The target is an archaeal phosphate propanoyltransferase, or possibly one domain of it.

Target sequence: MKSVPVGVSNHHIHLSKMDMVRLFGKENLEVFKEIRQPGQFAAKETVNLVGQGIIWNVRVVGPLRKETQVEIMRGDQKILGVKAPILVSGNLESSPGIIIQGPNGSVKIDTGVIIAKIHVHLSTDEAREFGLENGDKVDVYHNNKLIVRDVVVRSGDMHKSDFHIDKEEAKLFKLKNNDLIELR

Starting binder sequence: MKLVDENFGKFKIQIYKQGKTILVVIYDREKKKVAKLFTMPESSEKAKDNKTVLKFVKSIAESLQ

Co-folded model of the target and the binder:
């Protein structure tokens, strides 16, 4: 009854205004594709992440934020030569930095590389309908089988139903973008 | 596109082409960090061919010793 679509993400980056200017020489991102969460979009802009090796063409996700945040997958750690904490988006505490390379220049950030914690987005209305509140924990089922326990709900007016996982997690769980999962 | 990826002393020299830009990374294998990163247009005289760009980058790496 409480059905939510899977949202599969790749590594991506959120930029501060200052880093946007340094990397691209302009202040505004161009929309490539709107994404499920209200007010967010995949930008036409991409950057390279440079460490021990390089991850090419990492998508910028808008709008701009106060602080630059790089979201990577577990396998990306070995490519870049970093160890990233698993954190809720927006939390950069004790996270490592990286060099970011854009068409107008490069930026070295001292912190901001994280692996995003698995979570469920719900709008305020969806959360009420499901009898859930922001910060609640749910178990995720697919085809009547438990996939993952204790998934945190993130709800509010800037959220829309989405079980958010990365591509490596999706492969592990044998889930695809837009598959339907059940909250229990 | 990767043009060069080779060790040079303590450094790992990586040279790439992305569009019309040559990207150079000199990675310090001992300190485990990027020692130098820079770009040049592929139209640059120093980017004429892989041999020329590598020779130029090796001279820079030597100066970082």
């Amino acid at each position: 009854m409480k059905s939510v679509p899977v949202g599969v993400s790749n590594h991506h980056i959120h930029l501060s205004k200052m880093d946007m200017v340094r990397l691209f020489g302009k202040e505004n991102l161009e929309v490539f594709k709107e994404i499920r969460q209200p007010g967010q979009f995949a930008a036409k802009e991409t950057v390279n992440l440079v460490g021990q090796g390089i991850i090419w063409n990492v998508r910028v996700v808008g709008p701009l934020r106060k602080e630059t945040q790089v979201e990577i997958m577990r396998g990306d750690q070995k490519i870049l030569g970093v160890k990233a904490p698993i954190l809720v988006s927006g939390n950069l505490e004790s996270s490592p930095g990286i060099i970011i390379q854009g068409p107008n220049g490069s930026v070295k950030i001292d912190t901001g590389v994280i692996i995003a914690k698995i979570h469920v987005h719900l709008s305020t209305d969806e959360a009420r309908e499901f009898g859930l509140e922001n910060g609640d924990k749910v178990d995720v089922y697919h085809n009547n089988k438990l996939i993952v326990r204790d998934v945190v709900v993130r709800s509010g007016d800037m959220h829309k139903s989405d079980f958010h996982i990365d591509k490596e997690e999706a492969k592990l769980f044998k889930l695809k973008n837009n598959d339907l999962i059940e909250l229990r | 596109m990767k043009l060069v990826d080779e060790n040079f002393g303590k450094f790992k020299i990586q040279i790439y082409k992305q569009g019309k830009t040559i990207l150079v990374v000199i990675y310090d294998r001992e300190k485990k960090k990027v020692a130098k990163l820079f770009t040049m247009p592929e139209s640059s005289e120093k980017a004429k061919d892989n041999k020329t760009v590598l020779k130029f980058v090796k001279s820079i790496a030597e100066s970082l010793q």

Every structure and binding effect described here is a computed prediction, and none has been measured.

Up, down or flat: predicted binding after swapping the binder's glutamine 14 to tyrosine, glutamine 18 to isoleucine and arginine 29 to lysine? Far down from the reference, the best design so far, which here is the starting binder. The mutant cannot be placed reliably on the target. In the reference, Gln18 on strand 2 hydrogen-bonds to target Asn48 and Asn57 and rests against target Trp56, while Gln14 grazes target Gln52 and Arg29, in a loop, makes no lasting contact. Isoleucine's side chain cannot hydrogen-bond, making it the likeliest cause.

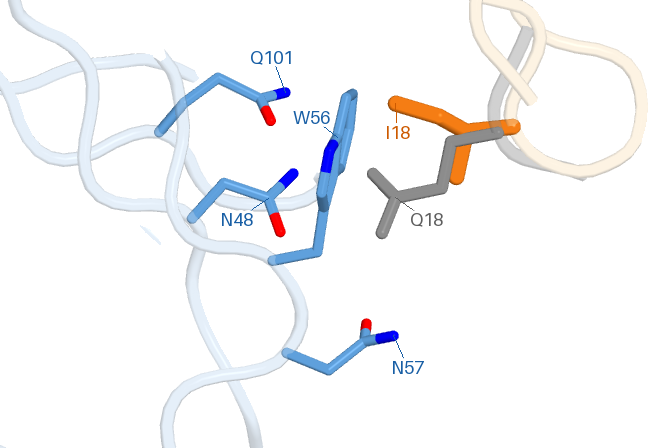
Glutamine 18 to isoleucine, overlaid on the reference pose, with the old side chain gray, the new one orange and target Asn48, Trp56, Asn57 and Gln101 blue. Only one of the repeated predictions is pictured each time, with dashes for its possible hydrogen bonds; only those that persist from model to model count as bonds in the text.

Would you expect valine 34 to phenylalanine and leucine 37 to serine to help the binder engage the target? No, they should hinder it badly, and no dependable pose emerges. On the reference's strand 4, Val34 packs against target Gly51 and Ile99, and Leu37 against target Val50. A ring may crowd the first spot, while small, polar serine may leave the second uncovered.

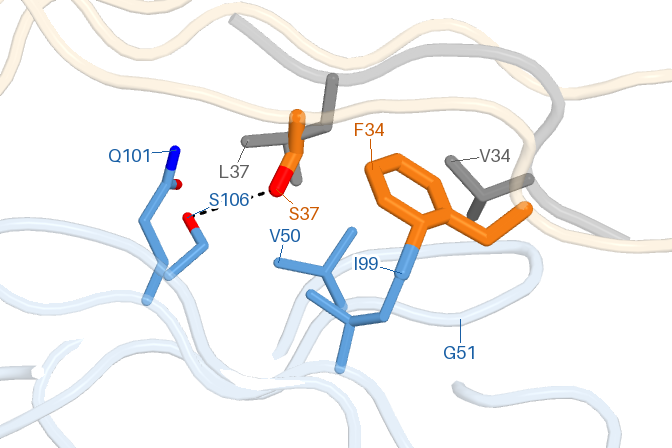
Valine 34 to phenylalanine and leucine 37 to serine, with target Val50, Gly51, Ile99, Gln101 and Ser106.

Should the combination of glutamine 14 to asparagine, tyrosine 16 to phenylalanine and leucine 23 to isoleucine be avoided? Yes, predicted binding drops steeply and the placement becomes uncertain. In the reference, Tyr16 on strand 2 lies against target Ile54 and Trp56, and Leu23 on strand 3 against target Trp56 and Gln101. All three swaps are conservative, but a missing hydroxyl or shifted branch might spoil the fit around that tryptophan.

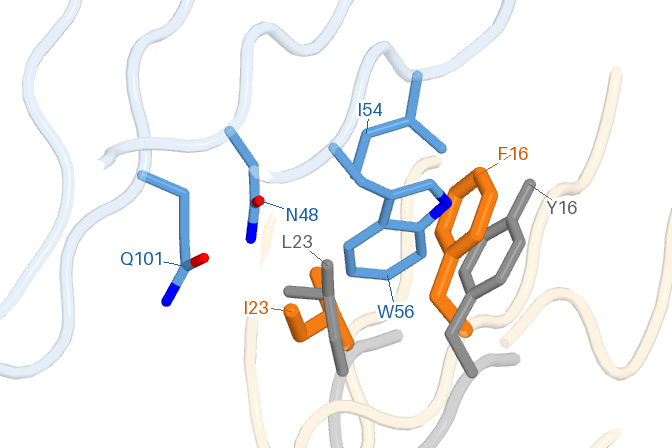
Leucine 23 to isoleucine and tyrosine 16 to phenylalanine, with target Asn48, Ile54, Trp56 and Gln101.

Does predicted binding rise, fall or hold after glutamine 18 to isoleucine and valine 25 to isoleucine? It falls sharply, with no trustworthy pose. The binder again gives up the amide that bonds to target Asn48 and Asn57. Val25 on strand 3 already meets target Val50, so an extra carbon there may also be hard to accommodate.

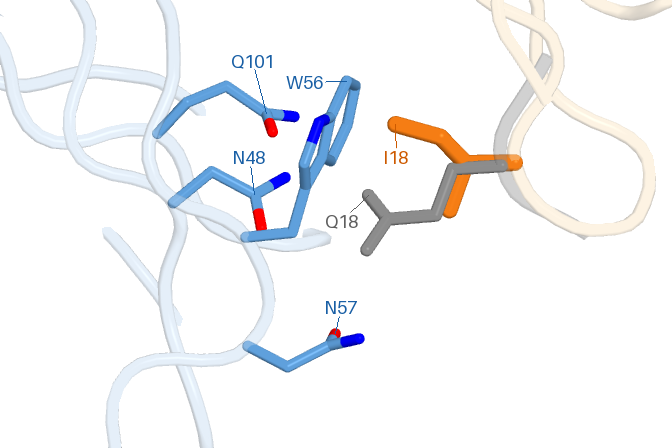
Glutamine 18 to isoleucine, overlaid on the reference pose, with target Asn48, Trp56 and Asn57.

Would glutamine 18 to leucine and leucine 37 to phenylalanine help engagement? No, they are predicted to hinder it severely, leaving the binding mode unresolved. Leucine is close to glutamine in size but offers the target's asparagines no polar partner, and phenylalanine may be too bulky against target Val50. Both greasy replacements for Gln18 fare poorly, suggesting that its amide matters, though neither is tried alone.

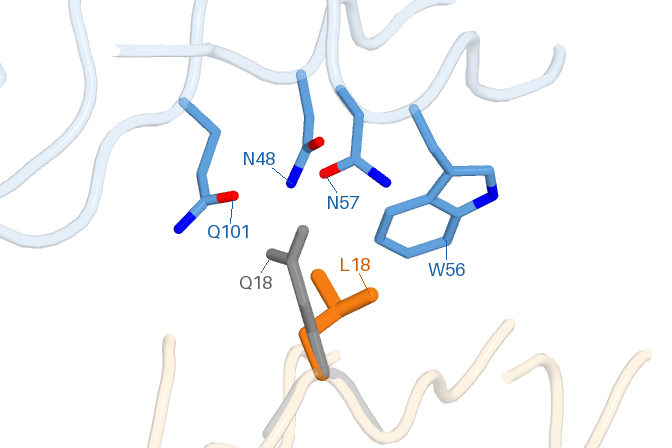
Glutamine 18 to leucine, overlaid on the reference pose, with target Asn48, Trp56 and Asn57.

Should asparagine 7 to leucine with tyrosine 27 to phenylalanine be avoided? No, the pair boosts predicted binding, and this mutant becomes the reference. Position 7 on strand 1 has no persistent target contact in either form. On strand 3, Phe27 covers target Gly51 and Gln52 just as Tyr27 does. Shedding the hydroxyl may make the ring easier to bury, but the unchanged contacts do not reveal which swap helps.

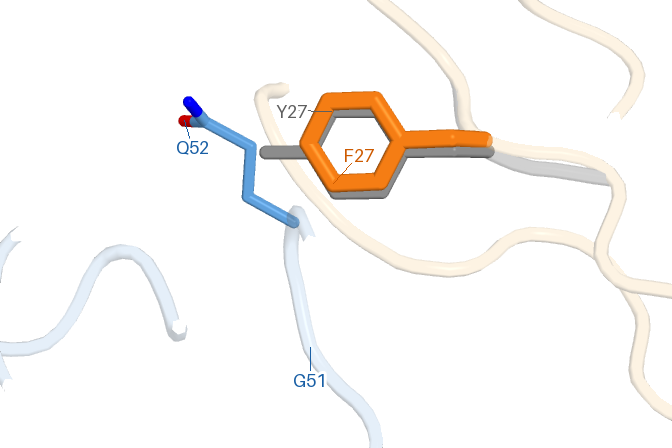
Tyrosine 27 to phenylalanine, with target Gly51 and Gln52.

Up, down or flat: modelled binding after leucine 23 to valine and valine 25 to tyrosine? Down by a wide margin, and the mutant finds no convincing position on the target. Valine may be too short to reach target Trp56 and Gln101 as Leu23 does, while tyrosine puts a large ring where compact Val25 meets target Val50.

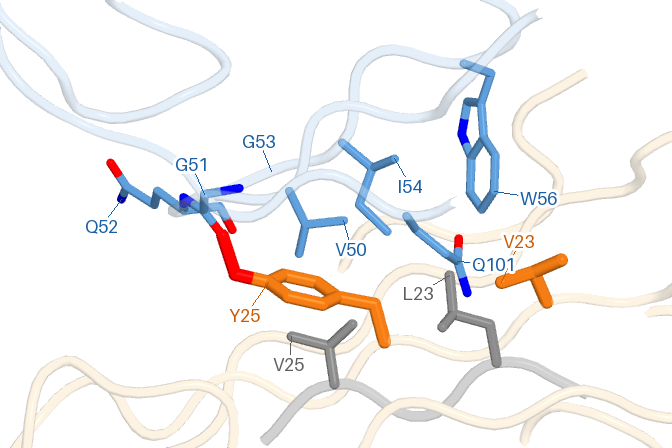
Valine 25 to tyrosine and leucine 23 to valine, with target Val50, Gly51, Ile54, Trp56 and Gln101.

Would you expect threonine 21 to methionine and threonine 39 to valine to help? No, together they should hinder engagement greatly. Position 21 on strand 3 has no regular target contact before or after, and Val39 on strand 4 skims target Gln101 just as Thr39 does. The contacts leave this drop unexplained.

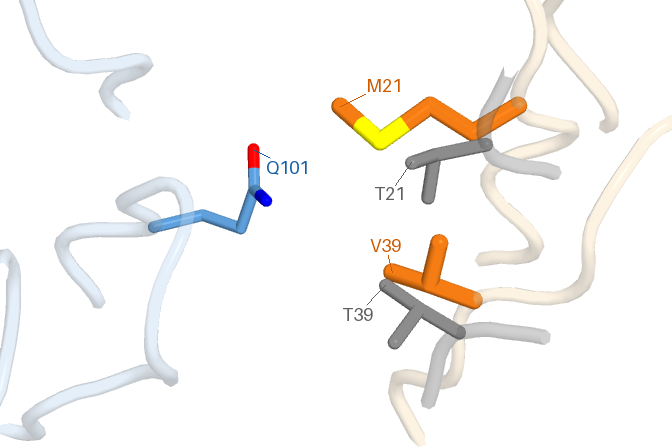
Threonine 39 to valine and threonine 21 to methionine, with target Gln101.

Is glutamine 14 to serine with threonine 39 to valine a pairing to avoid? No, predicted binding improves, and both swaps enter the reference. The shorter Ser14 loses the faint contact with target Gln52. Val39 now brushes target Ser106 as well as Gln101, and the binder's Leu37 gains packing against that same glutamine. Replacing a hydroxyl with a methyl may let strand 4 settle closer, although the previous mutant shows that Val39 does not guarantee a gain.

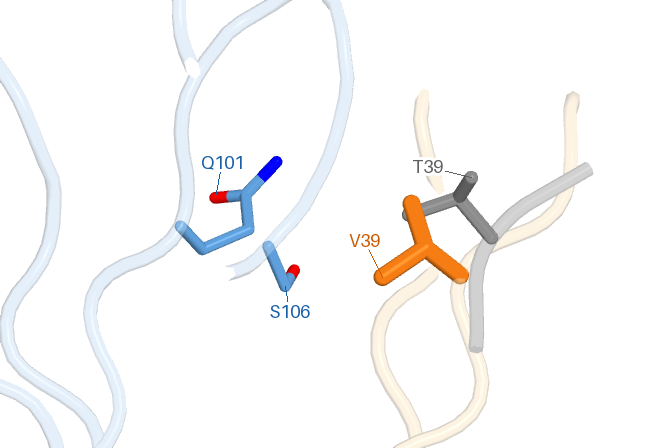
Threonine 39 to valine, with target Gln101 and Ser106.

Which way does predicted binding move after threonine 21 to methionine and arginine 29 to lysine? Steeply down. Neither position holds a contact with the target in either form, so the interface offers no explanation. Met21 appears in two much weaker mutants and is the natural suspect, perhaps because threonine better supports the binder's strand, but Lys29 also appears in an earlier loss.

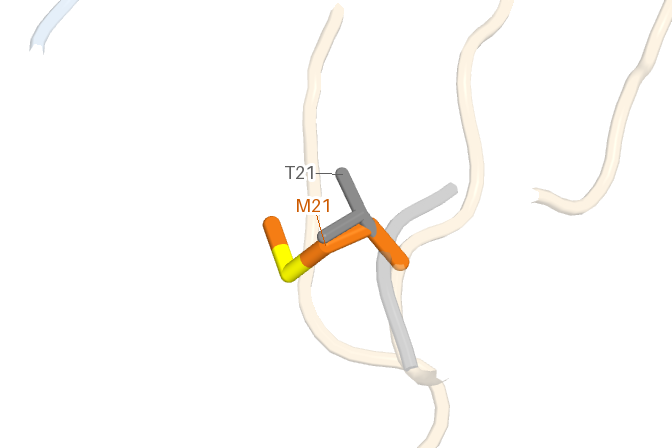
Threonine 21 to methionine, with no target residue near enough to be drawn.

Would phenylalanine 27 to tyrosine and valine 39 to threonine help the binder engage? No, restoring these starting residues is predicted to hinder it considerably. Tyr27 keeps the ring's contacts with target Gly51 and Gln52, but Thr39 grazes only target Gln101, no longer Ser106, and binder Leu37 loses its packing on that glutamine. Each swap adds a hydroxyl, suggesting that at least one of these sites prefers a nonpolar side chain.

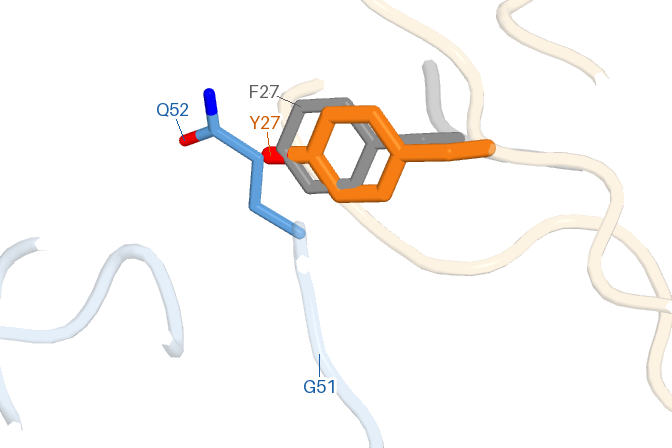
Phenylalanine 27 to tyrosine, with target Gly51 and Gln52.

Should the trio of phenylalanine 8 to tyrosine, lysine 33 to aspartate and valine 53 to leucine be avoided? No, it raises predicted binding, and the reference takes on all three. Lys33 on strand 4 has no stable target partner, whereas Asp33 forms a salt bridge with target Lys108. This charge reversal is a plausible source of the gain. Position 8 on strand 1 and position 53 in the binder's helix make no sustained target contact before or after, though they could act through the fold.

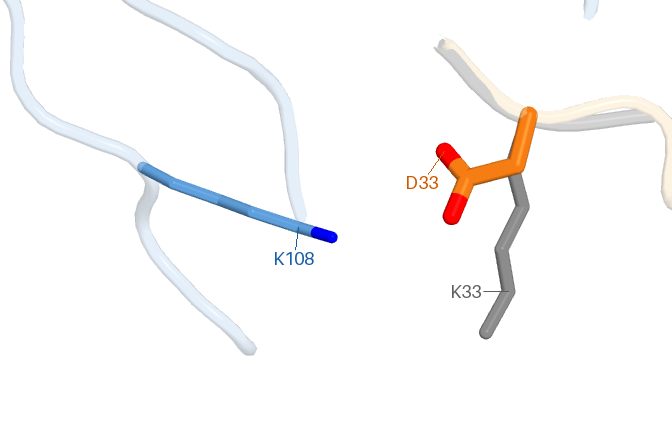
Lysine 33 to aspartate, with target Lys108.

Up, down or flat: computed binding after valine 25 to leucine, phenylalanine 27 to tyrosine and aspartate 33 to tryptophan? Far down, with no credible pose. Uncharged tryptophan cannot keep the salt bridge to target Lys108, leucine adds bulk against target Val50, and tyrosine returns a hydroxyl to the ring beside target Gly51 and Gln52. Any of these could contribute.

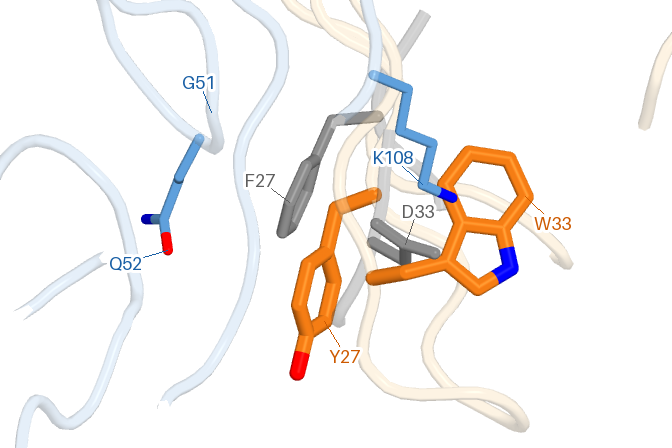
Aspartate 33 to tryptophan and phenylalanine 27 to tyrosine, overlaid on the reference pose, with target Gly51, Gln52 and Lys108.

Would you expect leucine 23 to glutamine and phenylalanine 27 to tyrosine to aid engagement? No, they should hinder it greatly. Gln23 still lies against target Trp56 and trades packing on target Gln101 for a hydrogen bond, while Tyr27 keeps the ring's contacts. Elsewhere, binder Val25 gains contact with target Ile54, but binder Gln18 loses its bond to target Asn57. The new hydrogen bond may not repay that loss and the cost of burying more polar groups.

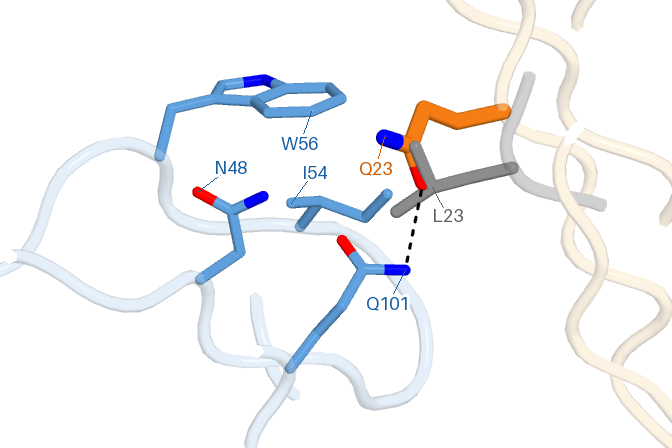
Leucine 23 to glutamine, with target Asn48, Ile54, Trp56 and Gln101.

Should tyrosine 16 to glutamine with leucine 23 to valine be avoided? Yes, predicted binding plunges and no reliable pose remains. Glutamine lacks the broad ring that Tyr16 lays against target Ile54 and Trp56, and valine has less reach than Leu23. Together they probably leave the target's tryptophan poorly covered.

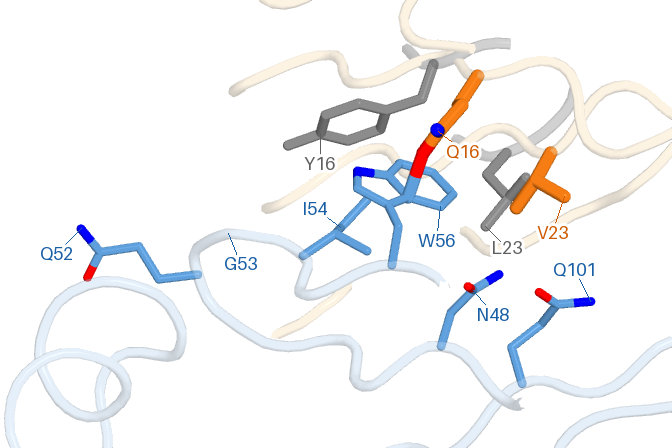
Leucine 23 to valine and tyrosine 16 to glutamine, with target Ile54, Trp56 and Gln101.

The best design overall carries Leu7, Tyr8, Ser14, Phe27, Asp33, Val39 and Leu53. It is predicted to bind far better than the starting binder, and its interface is modelled with confidence.

Final binder sequence: MKLVDELYGKFKISIYKQGKTILVVIFDREKKDVAKLFVMPESSEKAKDNKTLLKFVKSIAESLQ

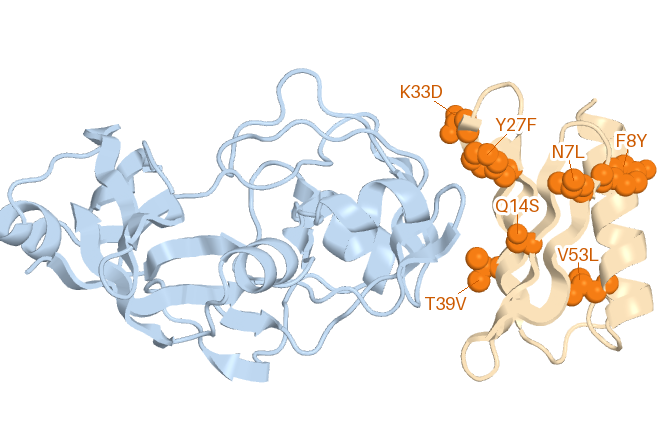
The whole final complex, with the target pale blue, the binder pale orange and side chains that differ from the start as orange spheres.

For this target, the predictions favor a binder sheet with a closely fitted, mostly nonpolar face. Aromatic Tyr16 and aliphatic Leu23 cover target Trp56, also reaching target Ile54 and Gln101 respectively. Compact Val25 and the longer Leu37 meet target Val50, small Val34 fits against target Gly51 and Ile99, and Phe27 lays a plain ring on target Gly51 and Gln52, with Val39 at the edge. Two polar binder residues complete the interface: the amide of Gln18 for target Asn48 and Asn57, and the negative charge of Asp33 for target Lys108.

The predictions argue against greasy residues at binder position 18, extra bulk at 25 or 34, replacing Tyr16, Leu23, Asp33 or Leu37, restoring the hydroxyls at 27 and 39, and methionine at 21. Because every mutant combines swaps, these preferences are inferred from groups of changes, and none is established for a single swap.